A minibinder against the NIP7 homolog

The starting design was a 78-residue minibinder that sat with its second strand paired along the backbone of its target, the 60S ribosome subunit biogenesis protein NIP7 homolog from Spiralia. Nothing here rests on a binding measurement: every structure and outcome was computed.

Target sequence: MRDLKKDEFDKVVAKLQKYIKDVDELLNRPDDKYNFYYHRDRVFYCRSTLAKHAASIKKKHLLSFGTCIGRFSKTGNFKLHITALDFLSPYAMFRVWLKASAEQQFLYGQNVLRSGVAKMSDNTPQYAGVVAMNMSDMPLVMVSGLLPSHLCK

Starting binder sequence: MIRRRKKIRKLLRKVRKIGEKLGAPVVFPPSSNYEKVLARILRRFDPRTAKKIKKLIKKGKILFLFLPDGQVIIIKID

Co-folded model of the target and the binder:
């Protein structure tokens, strides 16, 4: 395991900033200092104290530590994975809340209609990264890029 | 064979020391709550990684350090 190189860090930050305003909120949490780590083409988000102990384990034995937030493709692009959802959602700039019926449709892979939206963050830009929530405030998915017109204001 | 067992014992001693220092129980699947533990852990991984972890669990070649804050260290034994 190692720290991210500058170009790798910039790519990770660029993806995260679709959803959150300030990556420093993730790195300087109240409970500990957190960081991003590179290991076997994957990026891990981990408190520094845990990462210190994980670093003492040989590469061939260490599969994972902290939370895997994504991986670099063969072309060097960073792909953010759904596994980042739990730590992103508290800091998300924009959210949409789904009704229970729409949550069921989503879980079965169906498109979510505007009628299935209970509420949405004010002034959500059309191309913003959005975290979808259920009515119990459980994060369900991250959506970025072009939102379907039925979810846009 | 004996050399590999000695290396595995050294690894397990190290992992246990880390677990004690972090207050993190070391989990050796399968356990009495295998499915419950598996479900919690696999939700934190992409599908390809989750599939690899399932294979290692079936082979008995994996350890978990399960931390109180929900973070995990996953260790391949072989």
């Amino acid at each position: 395991m190692r720290d991210l190189k500058k170009d790798e860090f910039d790519k990770v930050v660029a993806k995260l900033q679709k959803y959150i305003k300030d990556v420093d909120e993730l790195l300087n949490r109240p409970d500990d200092k957190y960081n991003f780590y590179y290991h076997r083409d994957r990026v891990f988000y981990c408190r520094s104290t845990l990462a210190k102990h994980a670093a003492s384990i040989k590469k061939k034995h260490l599969l994972s530590f902290g939370t895997c937030i994504g991986r670099f493709s063969k072309t060097g692009n960073f792909k953010l994975h759904i596994t980042a959802l739990d730590f992103l959602s508290p800091y998300a700039m924009f959210r949409v809340w789904l009704k229970a019926s729409a949550e069921q449709q989503f879980l079965y892979g169906q498109n979510v209609l505007r009628s299935g939206v209970a509420k949405m963050s004010d002034n959500t830009p059309q191309y913003a990264g959005v975290v979808a929530m259920n009515m119990s405030d459980m994060p369900l998915v991250m959506v970025s890029g072009l939102l379907p017109s039925h979810l846009c204001k | 064979m004996i050399r590999r067992r000695k290396k595995i014992r050294k690894l397990l001693r190290k992992v246990r020391k880390i677990g004690e220092k972090l207050g993190a129980p070391v989990v050796f699947p399968p356990s009495s709550n295998y499915e419950k533990v598996l479900a919690r852990i696999l939700r934190r991984f992409d599908p390809r990684t989750a599939k690899k972890i399932k294979k290692l669990i079936k082979k008995g070649k994996i350890l978990f350090l399960f931390l109180p804050d929900g973070q995990v260290i996953i260790i391949k034994i072989d």

Along that strand, binder Val72, Ile74 and Lys76 made backbone hydrogen bonds with target Gly66, Ser64, Leu63 and His61. Between them, Ile73 rested on target Leu50 and Phe65, and Ile75 on target Ile57 and His61. The binder's first helix lay across target His53, Ser56, Ile57 and His61, while two binder loop residues, Asp46 and Asp69, formed salt bridges with target Arg42 and Arg47, respectively. Each variant was made from, and compared with, the best design up to that point, called the baseline.

The first variant changed leucine 11 to methionine, lysine 14 to arginine and arginine 48 to lysine, and it scored far below the baseline. Binder Leu11 had leaned on target His61, Lys14 had hydrogen-bonded to the backbone of target Ser56, and Arg48 had sat near the like charge of target Arg71. The variant could not be placed reliably on the target, leaving the cost of these conservative changes unexplained.

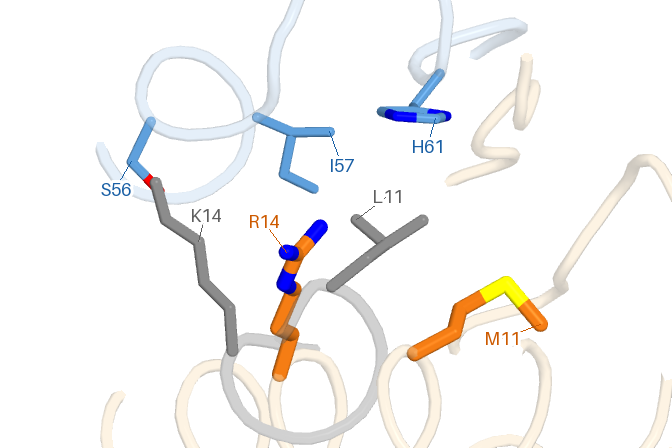
Lysine 14 to arginine and leucine 11 to methionine, overlaid on the baseline pose near target Ser56, Ile57 and His61, with old side chains gray, new ones orange and target residues blue. The close-ups each come from a single predicted structure, whose polar contacts are dashed; the text goes by what most predictions agree on, which may be fewer bonds.

Changing isoleucine 18 to leucine and lysine 76 to arginine left predicted affinity about the same, and the baseline stood. Binder Leu18 kept target His53 but lost Ile57, while Arg76 kept its hydrogen bonds to target His61 but lost contact with Leu63. Binder Arg48 also ceased to lie close to target Arg71. The preserved strand pairing may have mattered more than these differences.

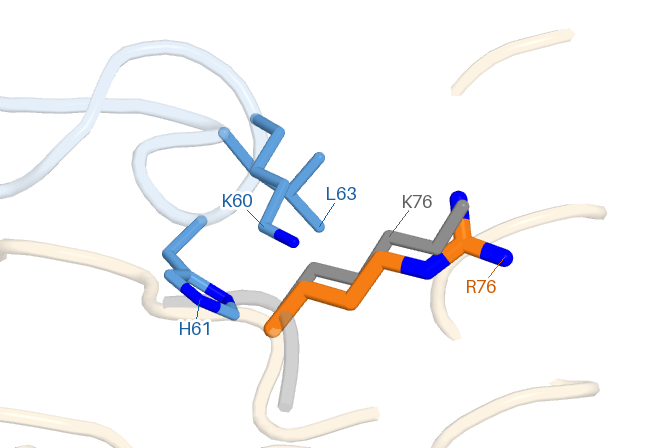
Lysine 76 to arginine, with target Lys60, His61 and Leu63.

Leucine 22 to isoleucine, made alone, scored level with the baseline and was not kept. Both side chains lay against target His53 from the binder's first helix, suggesting that this contact was indifferent to where the aliphatic chain branched.

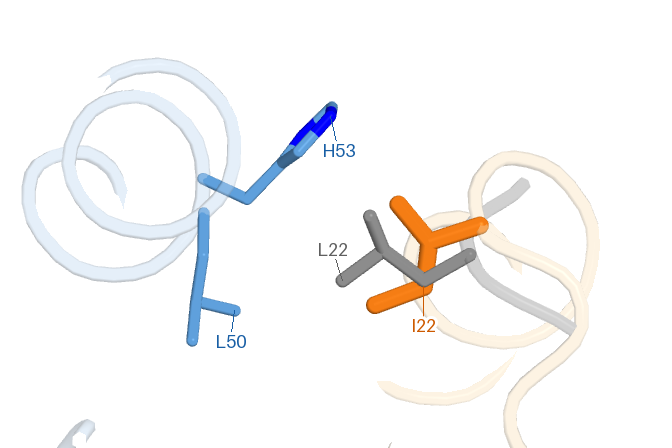
Leucine 22 to isoleucine, beside target Leu50 and His53.

With aspartate 69 to glutamine and isoleucine 74 to tyrosine, predicted affinity fell steeply. No dependable pose emerged. Neutral glutamine could not reproduce the salt bridge to target Arg47, and tyrosine may have been too bulky where Ile74 had fitted against target Leu63 and Ser64. Either change could have been responsible.

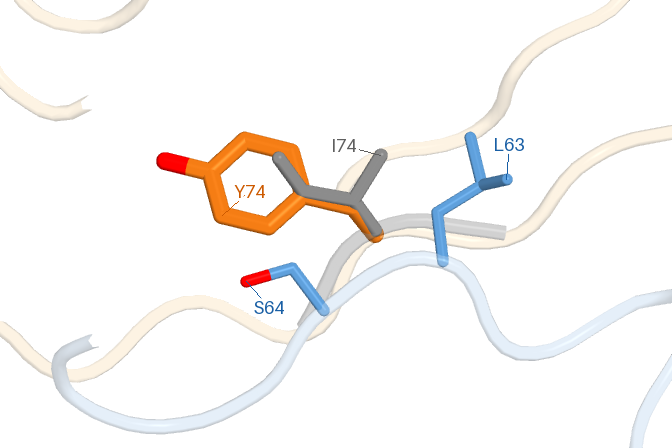
Isoleucine 74 to tyrosine, with target Leu63 and Ser64.

Aspartate 46 to histidine together with isoleucine 74 to leucine was predicted to destabilize the complex. The binder's placement was again uncertain. Histidine removed the negative charge that had paired with target Arg42, and leucine lacked the beta-branching that suits isoleucine to a strand, so it may have supported the pairing with target Leu63 and Ser64 less well.

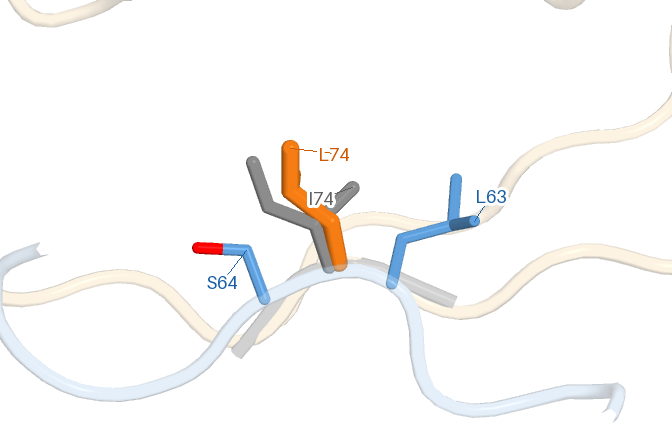
Isoleucine 74 to leucine, with target Leu63 and Ser64.

The next variant changed phenylalanine 45 to glutamine and isoleucine 77 to threonine. Predicted affinity rose, and it became the baseline. In a binder loop, Phe45 had rested against target Ser64, whereas Gln45 hydrogen-bonded to it, plausibly a better match for a small polar residue. Position 77 only grazed target His61 before and after. Elsewhere, binder Lys52 gained contact with target Leu63, and binder Ile73 with target Ala54. The contacts pointed toward the glutamine, although the changes were not separated.

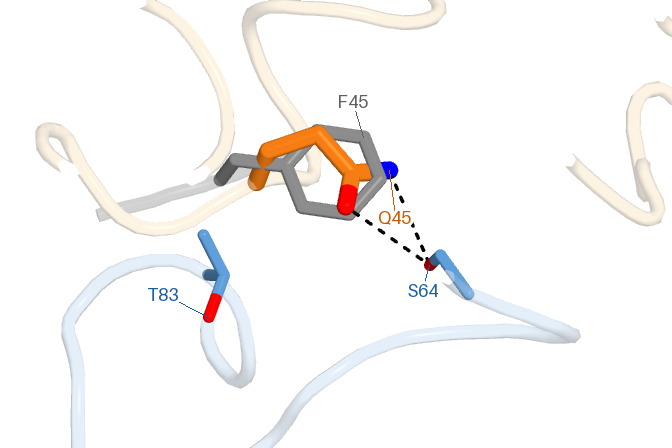
Phenylalanine 45 to glutamine, near target Ser64 and Thr83.

A variant carrying threonine 49 to tryptophan and isoleucine 62 to leucine scored below this baseline. In the binder's third helix, Thr49 had hydrogen-bonded to target Arg42. The tryptophan instead lay against target Arg42 and Leu63, and binder Lys52 lost its contact with that leucine. Position 62 remained marginal to the interface, so trading a hydrogen bond for bulk seemed the likelier cause.

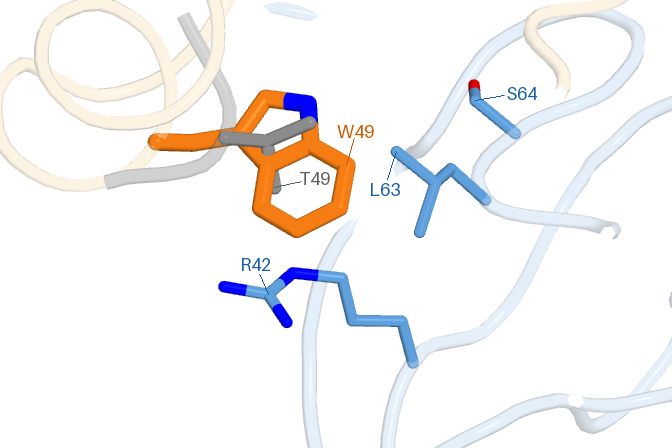
Threonine 49 to tryptophan, with target Arg42, Leu63 and Ser64.

Arginine 44 to glycine, isoleucine 73 to tyrosine and isoleucine 74 to aspartate were together predicted to destabilize the complex severely, and gave no trustworthy pose. Binder Arg44 had formed a salt bridge with target Asp86, Ile73 had touched target Ala54 and Phe65, and Ile74 had covered target Leu63 and Ser64. A flexible glycine in a helix, a large ring in place of a compact side chain and a charge against leucine were all plausible liabilities.

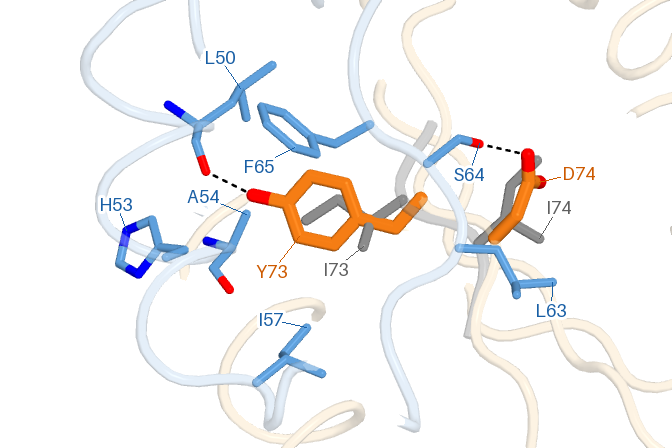
Isoleucine 73 to tyrosine and isoleucine 74 to aspartate, among target Leu50, Ala54, Leu63, Ser64 and Phe65.

Valine 72 to asparagine scored above the baseline and was carried forward. The backbone hydrogen bond from this strand position to target Gly66 persisted, and neighboring binder Gln71 gained one to the backbone of target Tyr45. The asparagine itself made no new contact, so its benefit may have been indirect, through a small adjustment of the strand.

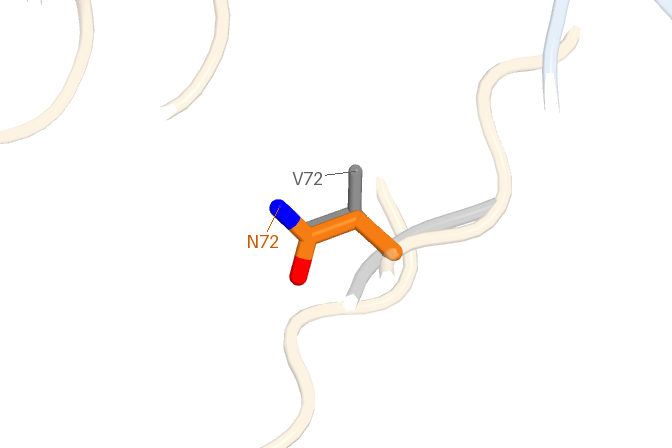
Valine 72 to asparagine, with no target residue near enough to be drawn.

Changing leucine 11 to arginine made predicted affinity fall sharply. Binder Arg11 still touched target His61 and even added a hydrogen bond to it, while binder Gln71 exchanged its bond to target Tyr45 for contact with Leu50. These contacts hardly explained so large a loss. Possibly leucine helped seat the first helix in a way that a long, charged side chain could not.

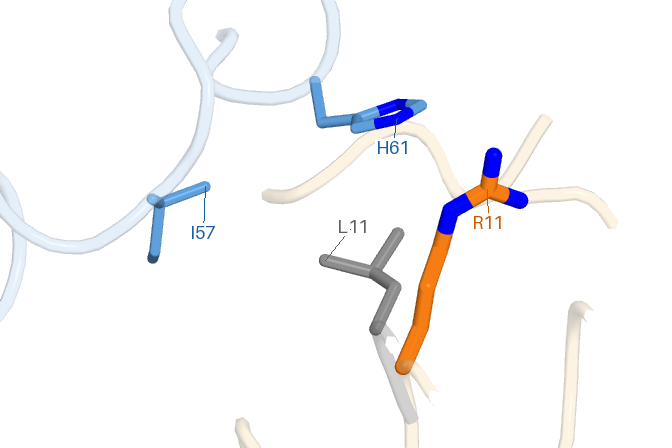
Leucine 11 to arginine, beside target Ile57 and His61.

Lysine 14 to arginine, paired with leucine 22 to tyrosine, scored below the baseline. Binder Arg14 retained the hydrogen bond to target Ser56 and added packing there. Tyr22 stayed on target His53 and added hydrogen bonds to target Thr49 and Leu50. The contacts did not account for the decline, though polar groups must shed water to form such bonds and do not always repay that cost.

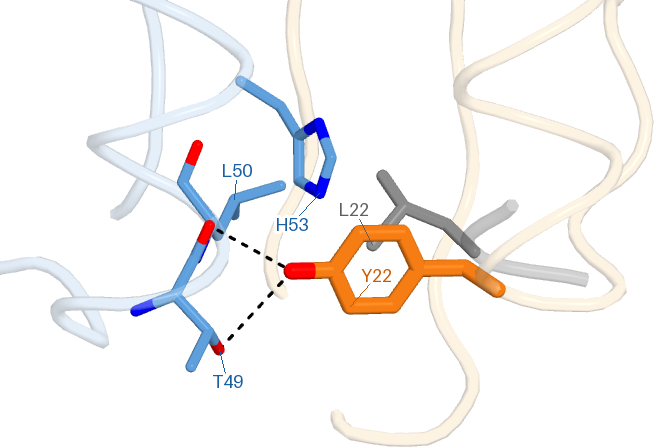
Leucine 22 to tyrosine, with target Thr49, Leu50 and His53.

After lysine 52 to glutamate and glutamine 71 to glutamate, predicted affinity was essentially unchanged, and neither was adopted. Binder position 52 largely withdrew from target Leu63. Glu71 gave up the hydrogen bond to target Tyr45 and the contact with Gly66, but formed a salt bridge with target Arg47 and touched Leu50. Gains and losses may have cancelled.

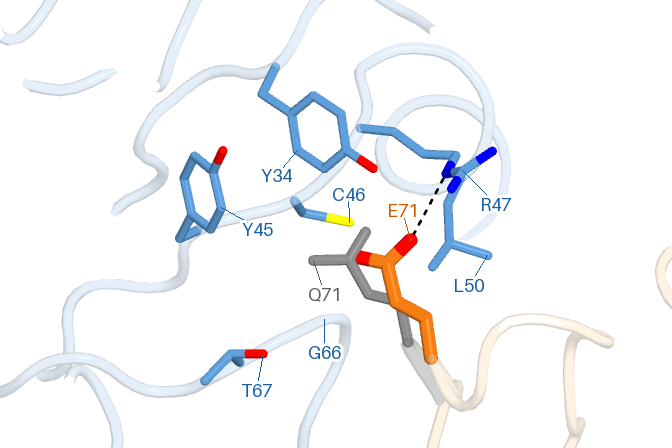
Glutamine 71 to glutamate, among target Tyr45, Arg47, Leu50 and Gly66.

Alanine 24 to valine with arginine 48 to tryptophan was predicted to stabilize the complex, and both entered the baseline. Binder Arg48 had faced the positive charges of target Arg42 and Arg71. Trp48 instead lay against that Arg42, plausibly replacing repulsion with the favorable meeting of an aromatic ring and a cation. Binder Leu22 also gained contact with target Leu50. Loop position 24 made no lasting target contact in either form, but an indirect contribution could not be excluded.

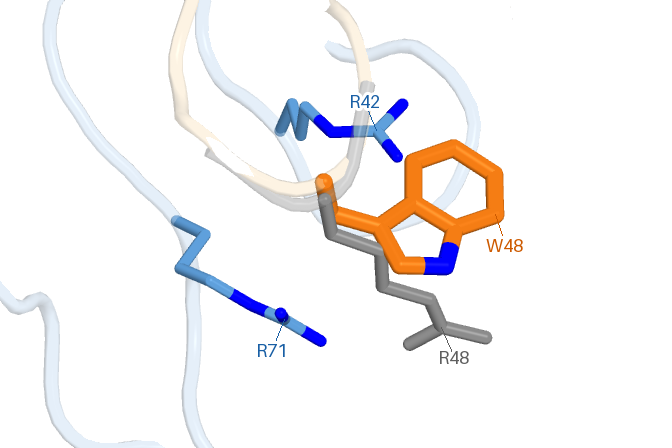
Arginine 48 to tryptophan, near target Arg42 and Arg71.

The variant with aspartate 46 to asparagine and glutamine 71 to serine scored far below the baseline. Binder Asn46 hydrogen-bonded to target Ser64 in place of the salt bridge to Arg42, and binder Trp48 likewise shifted from that arginine to the serine. Gln71 had by then been hydrogen-bonding to target Thr67 and the backbones of Tyr45 and Arg47, whereas the short serine merely brushed target Leu50. New contacts with target Cys68 apparently could not make up for losing both anchors.

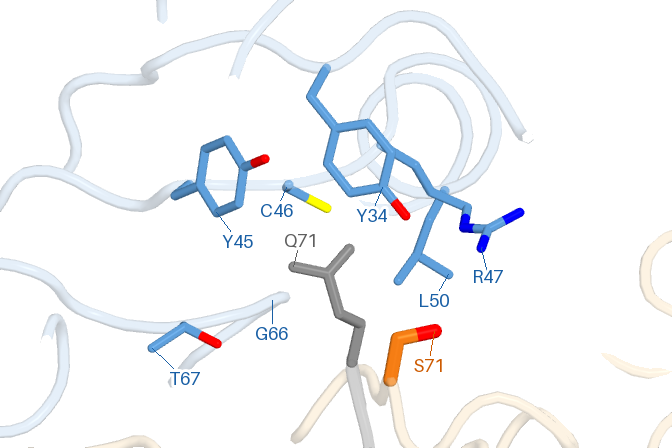
Glutamine 71 to serine, among target Tyr45, Arg47, Leu50 and Thr67.

Isoleucine 18 to threonine and leucine 56 to lysine brought a large fall in predicted affinity. Binder Thr18 kept target His53 but lost Ile57, and position 56 lost its faint contact with target Leu63. Since Leu18 had lost the same contact without evident penalty, the more likely cause was polarity at one or both of these formerly hydrophobic helix positions, perhaps unsettling the binder's own packing.

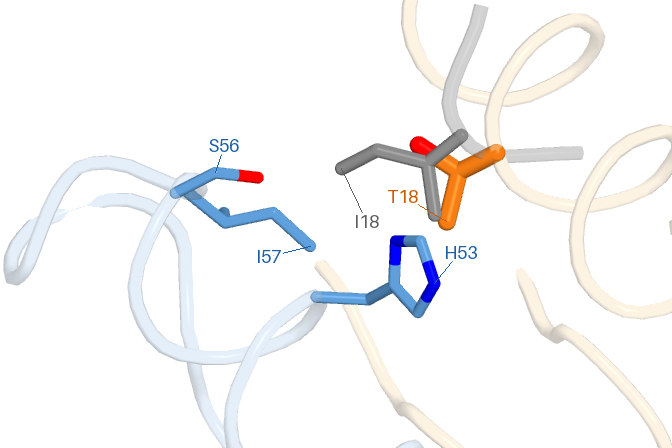
Isoleucine 18 to threonine, with target His53, Ser56 and Ile57.

With arginine 44 to histidine, isoleucine 53 to alanine and glutamine 71 to methionine, predicted affinity rose, and all three were kept. Binder Met71 traded the glutamine's hydrogen bonds for packing among target Tyr34, Tyr45, Cys46, Leu50, Gly66 and Phe87, a largely nonpolar pocket that appeared to suit a flexible, sulfur-bearing chain. Binder Arg44 had come to touch the target only lightly, but His44 hydrogen-bonded to target Thr67 and paired backbones with Cys68. Binder position 53 lost a slight contact with target Leu63. Both new sets of contacts were credible sources of the gain, and neither was tested alone.

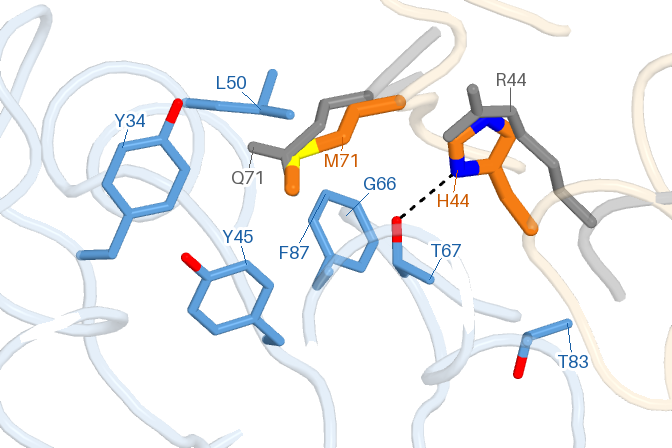
Glutamine 71 to methionine and arginine 44 to histidine, with target Tyr34, Tyr45, Leu50, Thr67 and Phe87.

That variant was the best overall, scoring far above the starting design with a confidently predicted interface. It carried Val24, His44, Gln45, Trp48, Ala53, Met71, Asn72 and Thr77.

Final binder sequence: MIRRRKKIRKLLRKVRKIGEKLGVPVVFPPSSNYEKVLARILRHQDPWTAKKAKKLIKKGKILFLFLPDGMNIIIKTD

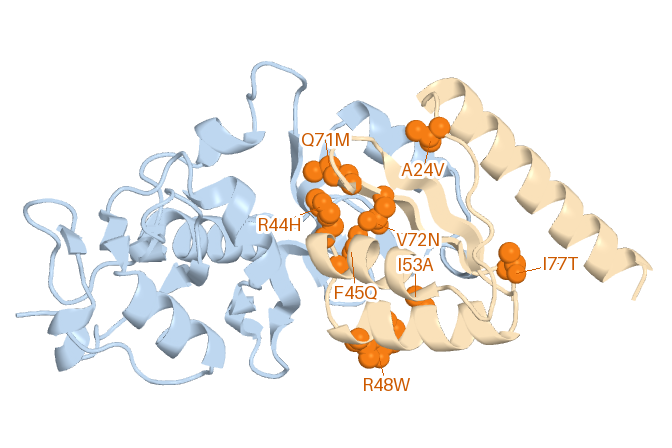
The whole final complex, with the target pale blue, the binder pale orange and side chains that differ from the start as orange spheres.

Against this target, the predictions favored a binder strand paired through positions 72, 74 and 76 with the target backbone between His61 and Gly66, with asparagine at 72 and isoleucines retained at 73 to 75. They favored aliphatic side chains at binder positions 11, 18 and 22 over target His61, Ile57 and His53, and aspartates at 46 and 69 facing target Arg42 and Arg47. Within combined changes, they favored methionine at 71 for the aromatic-lined pocket, tryptophan at 48 beside target Arg42, and hydrogen-bonding residues at 44 and 45 along target Ser64 to Cys68.

The clearest thing to avoid was arginine at binder position 11. On the weaker evidence of combined changes, the predictions also disfavored replacing Ile74, neutralizing either aspartate, and introducing arginine at 14, small polar residues at 18 or 71, or large rings at 22, 49 or 73.